Target, an HTH luxR-type domain-containing protein from Nitrospirota: MAKAVGKPRVRKSLADLEPPPRAKRPETLTSREQEILELIWAGFKNKEIGQRLKISVKTVEAHRANMMKKMRVSNTAQLLKTAIQGSMLKIR

Starting design, a 69-residue minibinder: SRREDYKRLLAAVKAGDVDEVIRIAGQMKSKFGNFVVNLFYNNEDGEPPEVKLKILREIIEIILKRMAQ

The site combined a hydrophobic patch on the target (I40, W41, A42, A77, L80, I84, I91) with polar residues including K45, N46, N75, T76, Q78, K81, Q85 and R92. The binder met it mainly through helix 3, helix 4 and the loop between them. All structures and binding effects here come from model predictions, and none is an experimental finding. Substitutions always refer to the binder.

The first mutant was K31P/N42D/I63M. In helix 3, K31 had rested on target W41 and A42, and N42 on target K45; in helix 4, I63 had touched target I91. Computed binding went down. D42 formed a salt bridge with target K45 and M63 added target W41, but P31 lost target A42 and binder N38 left target G43. Proline lacks a backbone NH and may have strained the helix.

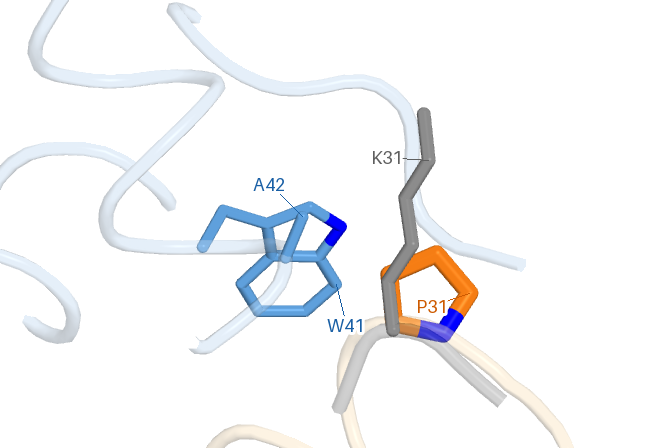
K31P beside target W41 and A42, with the old side chain in gray, the new one in orange and target residues in blue. These views use one predicted model apiece and draw its polar contacts as dashes; the discussion ignores those that don't recur across predictions.

F35Q/E44L/R66H changed F35, which lay against target I40 and L80; loop residue E44, against target K45; and helix 4's R66, hydrogen-bonded to the backbone of target I84. It underperformed badly in silico, and no reliable binding mode emerged. Putting a polar amide where an aromatic ring had covered hydrophobic surface was one plausible cause.

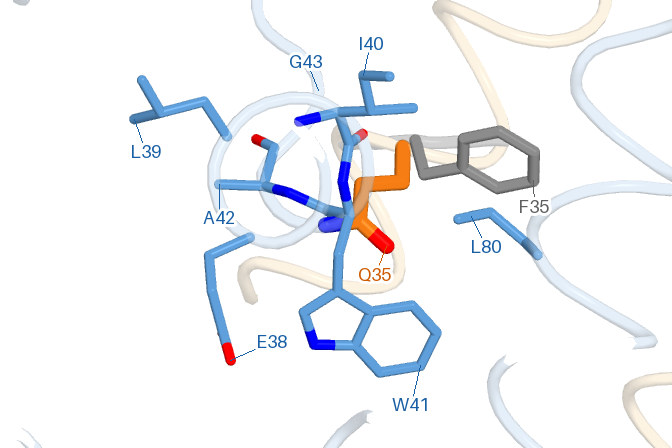
F35Q laid onto the starting design's pose, near target I40, W41 and L80.

In F32M/K52I, helix 3's F32 had leaned on target W41, while helix 4's K52 had no lasting target contact. The pair was predicted to boost binding greatly and became the current lead. M32 kept the tryptophan contact and I52 stayed off the target. Elsewhere, binder F35 gained target W41, binder L39 reached target T76, and binder E44 hydrogen-bonded to target N46. Flexible methionine may have let the helix settle better, although I52 could have contributed indirectly.

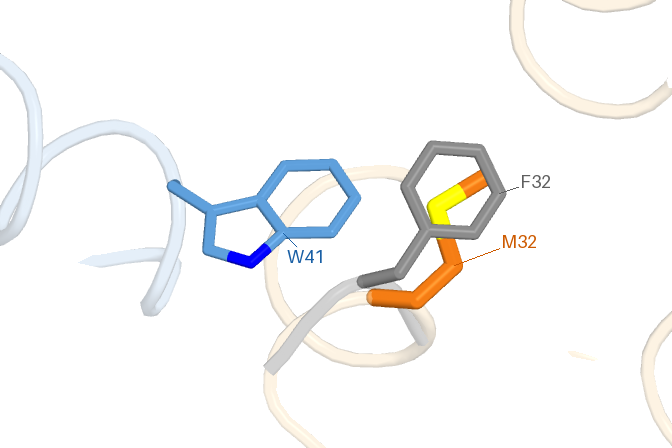
F32M next to target W41.

F35H/N38T/I63L replaced F35 (on target I40, W41 and L80), its helix 3 neighbor N38 (on target G43) and I63 (on target I91). Computed binding fell steeply. T38 hydrogen-bonded to the backbone of target G43 and L63 kept its partner, but H35 lost target I40. Like glutamine earlier, histidine was probably too polar for this spot.

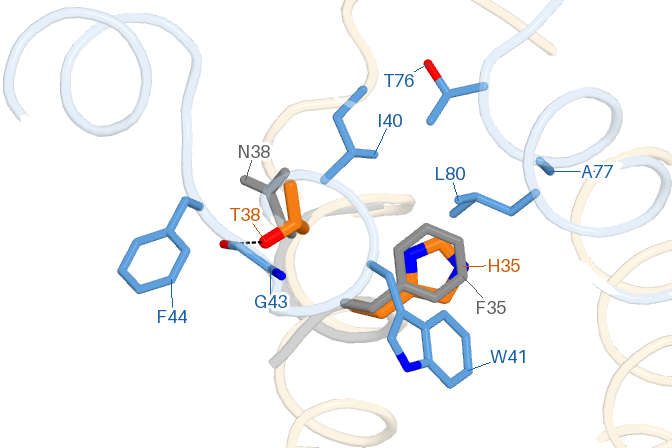
F35H and N38T among target I40, W41, G43 and L80.

Next came N34Q/E44D/R66Q. N34 in helix 3 had only grazed target A42 and G43, E44 had hydrogen-bonded to target N46, and R66 to the backbone of target I84 and Q85. The complex was predicted to be strongly destabilized. Q34 remained peripheral, D44 and Q66 lost those hydrogen bonds, and binder F35 slipped off target I40. Aspartate, one carbon shorter than glutamate, may have lacked the necessary reach.

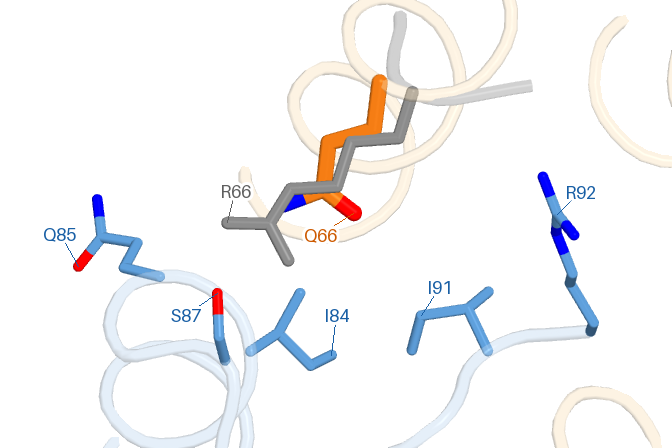
R66Q near target I84, Q85 and I91.

K31R/N42D/E44K altered the residues touching target W41 and A42 (K31), K45 (N42) and N46 (E44). This mutant underperformed the current lead in silico. R31 kept its packing but came close to the like-charged target R92, D42 only brushed target K45, and K44 lost the hydrogen bond. Placing positive charge near an already basic surface was a likely cost.

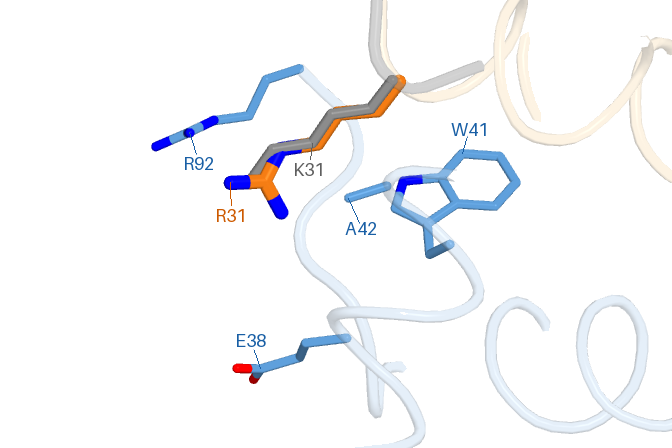
K31R with target W41, A42 and R92.

E44R/E47S/I62N again replaced E44, along with loop residue E47, hydrogen-bonded to target N75, and helix 4's I62, which rested on target Q85. It was predicted to diminish binding severely, and the binder could not be placed with confidence. Removing acidic groups from the loop and hydrophobic bulk from the helix could both have mattered.

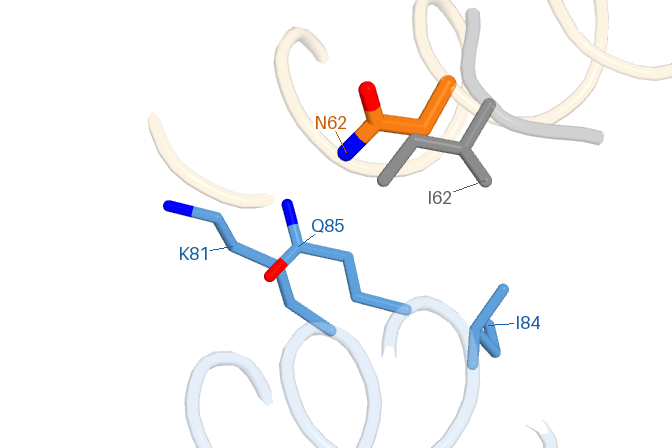
I62N near target K81, I84 and Q85.

I55H/I59L/K65E lay entirely in helix 4. I55 had contacted target A77, Q78 and K81, I59 had contacted target K81, and K65 had no persistent partner. Computed binding went up, making this the current lead. H55 hydrogen-bonded to target N75 and Q78, L59 added target L80, and E65 stayed clear of the target. Binder F35 traded target W41 for T76, binder L39 lost its contacts, and binder N38 and E44 gained target K45 and the N46 backbone, respectively. Histidine plausibly suited the amides at the polar rim, while leucine reached further into the hydrophobic patch.

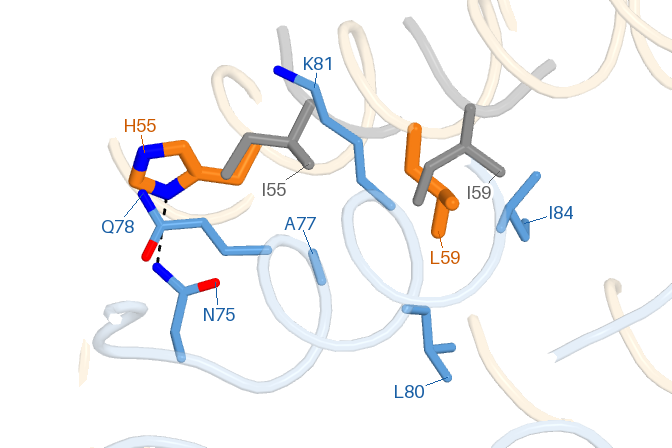
I55H and I59L with target N75, Q78, L80 and K81.

Before N42K/R66K, N42 had sat against target K45, and R66 had packed on target I84 while hydrogen-bonding to the backbone there and at target Q85. The substitutions were predicted to destabilize the complex. Both lysines kept the packing, but K66 made neither hydrogen bond. That loss may have counted, as may repulsion between binder K42 and target K45, though charge alone could not explain why mutants with D42 had also fallen behind.

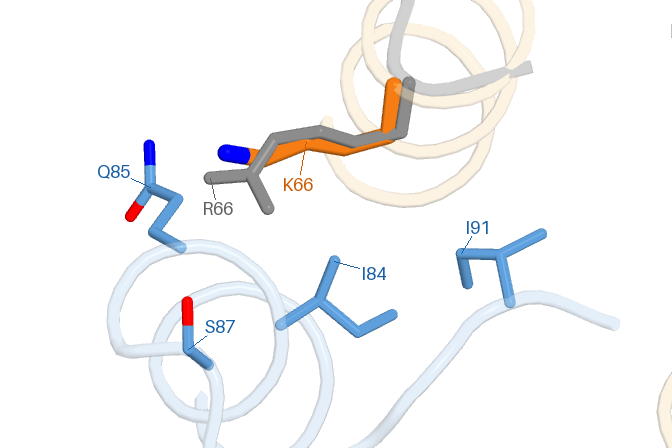
R66K beside target I84 and Q85.

V37L/Y41L/R66L combined two helix 3 positions that had no regular target contact with another replacement of R66, still bonded to the backbone of target I84 and Q85. It outperformed the current lead in silico and took its place. L37 and L41 remained off the target, and L66 only skimmed target I84. Binder F35 regained target W41, while binder E47 left target N75. These contacts did not readily explain the gain, which may have come from leucine's tendency to support helices. The arginine's hydrogen bonds were evidently dispensable in this combination.

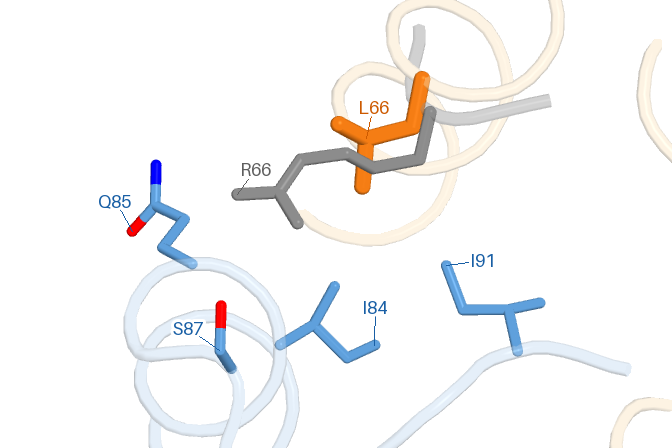
R66L near target I84, Q85 and I91.

M32P/D45E/L56A involved M32, on target W41, and helix 4's L56, which grazed target A77. Loop residue D45 had packed against target N75 and T76 and hydrogen-bonded to the side chain and backbone of the latter. Computed binding dropped sharply. P32 still touched the tryptophan and A56 lost contact, while E45 made only glancing contact with target R64 and T76. Binder E44 also lost its backbone bond to target N46. Despite small gains elsewhere, the longer acid seemed to misalign the loop, and proline may have distorted helix 3.

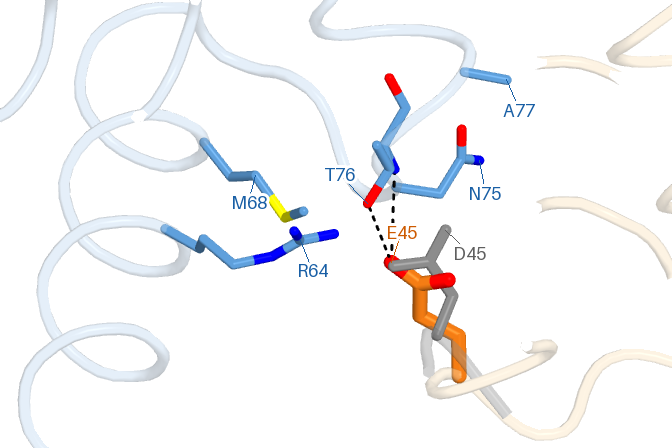
D45E near target R64, N75 and T76.

In E44Y/L59I/I62M, E44 had engaged target K45 and N46, L59 target L80 and K81, and I62 target K81 and Q85. The predicted result was a large loss of binding. Y44 turned to target R64 and the backbone of target F44, I59 exchanged target L80 for A77, and M62 added target I84. Binder E47 recovered target N75, but binder F35, N38 and H55 each shed a contact. The new interactions apparently did not make up for those made by glutamate and leucine.

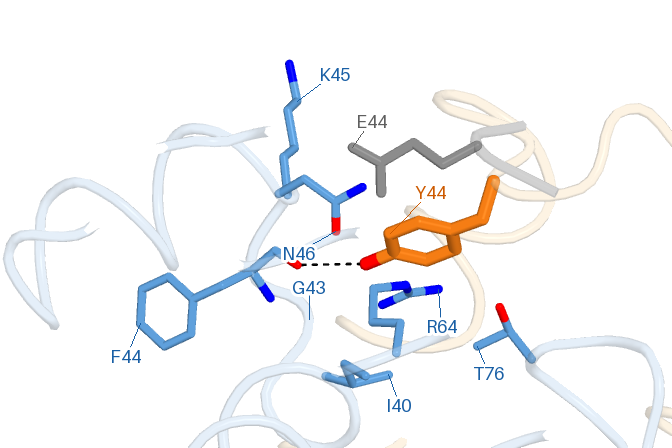
E44Y among target F44, K45, N46 and R64.

K31V/N34L/V51Y replaced K31, on target W41 and A42, and two fringe residues: N34, near target A42 and G43, and helix 4's V51, near target N75. In silico, it underperformed. V31 kept only target A42, L34 stayed marginal and Y51 found no steady partner, although binder L39 and E47 regained contacts. Valine was probably too short to cover the tryptophan as lysine's carbon chain had.

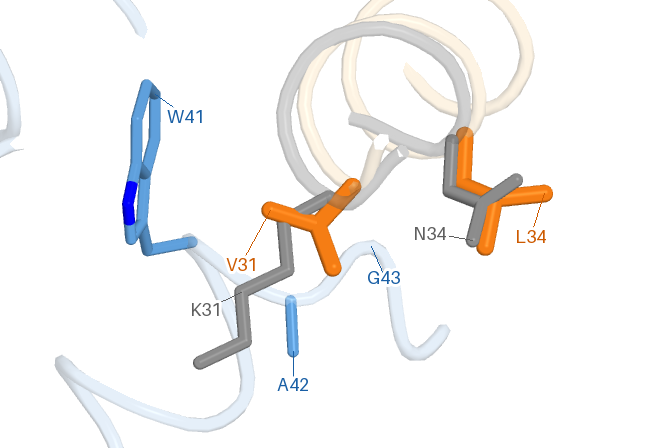
K31V and N34L beside target W41, A42 and G43.

R2E/N42D/E47T reached into helix 1, where R2 had lain against target R92; N42 had just brushed target K45, and E47 target S74 and N75. It was predicted to destabilize the complex markedly. D42 and T47 packed on target K45 and N75, respectively, but E2 lost the target despite its complementary charge. Alongside a few gains, binder K31 left target W41 and binder H55 lost its hydrogen bond to target Q78. The arginine's contact may have depended more on shape than on charge.

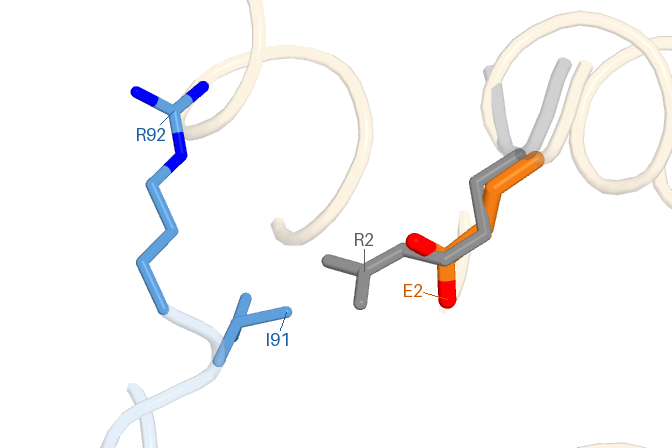
R2E near target I91 and R92.

R2K/L56Q/E58F changed R2 (on target R92), L56 (at the edge of target A77) and helix 4's E58, which had formed a salt bridge with target K81. Computed binding went down heavily, with no trustworthy pose. Phenylalanine could not replace the salt bridge, and glutamine may have disturbed the binder's own packing, but the causes could not be separated.

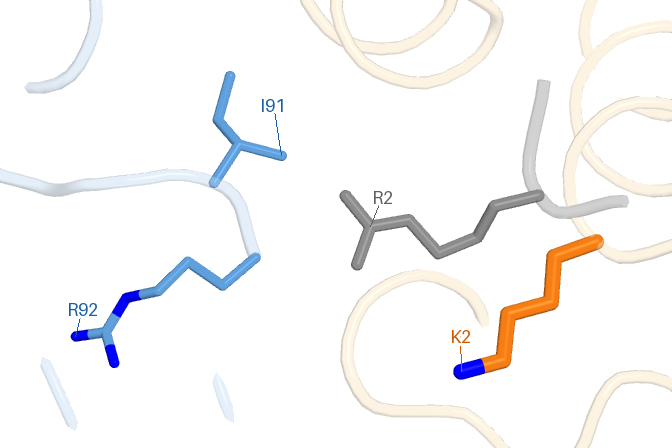
R2K laid onto the current lead's pose, near target I91 and R92.

N38E/L59D/I62V replaced N38 (on target K45), L59 (on target L80 and K81) and I62 (on target K81 and Q85). Binding was predicted to diminish greatly, and the modelled arrangement was too uncertain to assign contacts. Burying a carboxylate against target L80 was a likely liability, even with a lysine nearby.

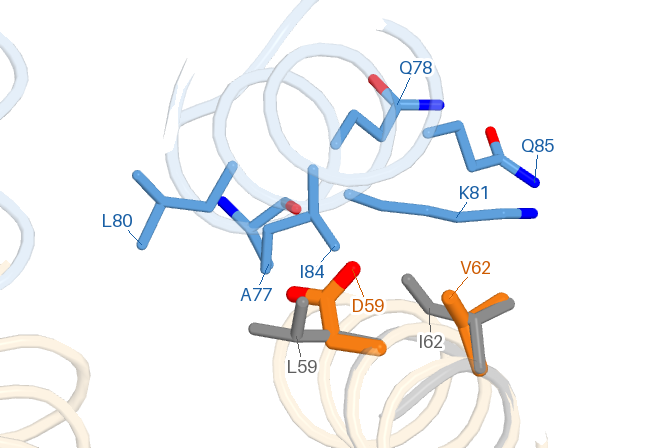
L59D and I62V laid onto the current lead's pose, with target L80, K81 and Q85.

The best design overall carried F32M/K52I, I55H/I59L/K65E and V37L/Y41L/R66L. It far outperformed the starting design in silico, with a confidently predicted interface.

Final sequence: SRREDYKRLLAAVKAGDVDEVIRIAGQMKSKMGNFVLNLFLNNEDGEPPEVILKHLRELIEIILELMAQ

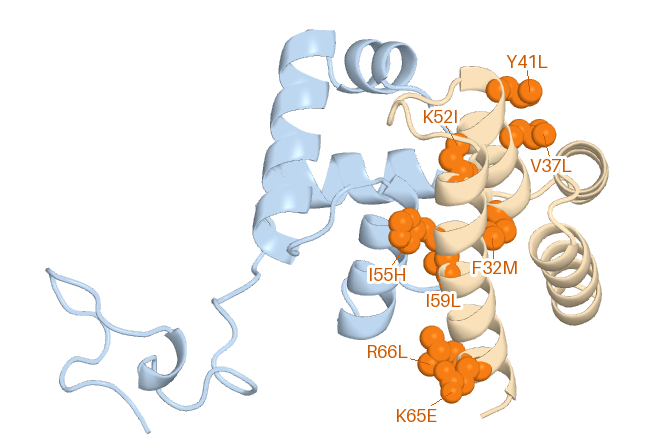
The final complex, with the target in pale blue, the binder in pale orange and side chains that differ from the start as orange spheres.

Since substitutions always came in groups, the preferences at single positions remained inferences. The predictions favored a hydrophobic center on the binder: F35 over target I40, W41 and L80, with flexible M32 and long K31 also covering target W41. Helix 4 continued that surface with L59 on target L80 and K81, I62 on target K81 and Q85, and I63 on target I84 and I91.

Around the center, they favored polar side chains of the right length: binder E44 at target K45 and N46, short D45 at target T76, H55 at target N75 and Q78, and E58 paired with target K81. Binder N38 and R2 added packing on target K45 and R92, respectively. The predictions went against mutants with polar residues at binder positions 35, 59 or 62, proline in helix 3, or any of the tested replacements for R2, N42, E44 and D45.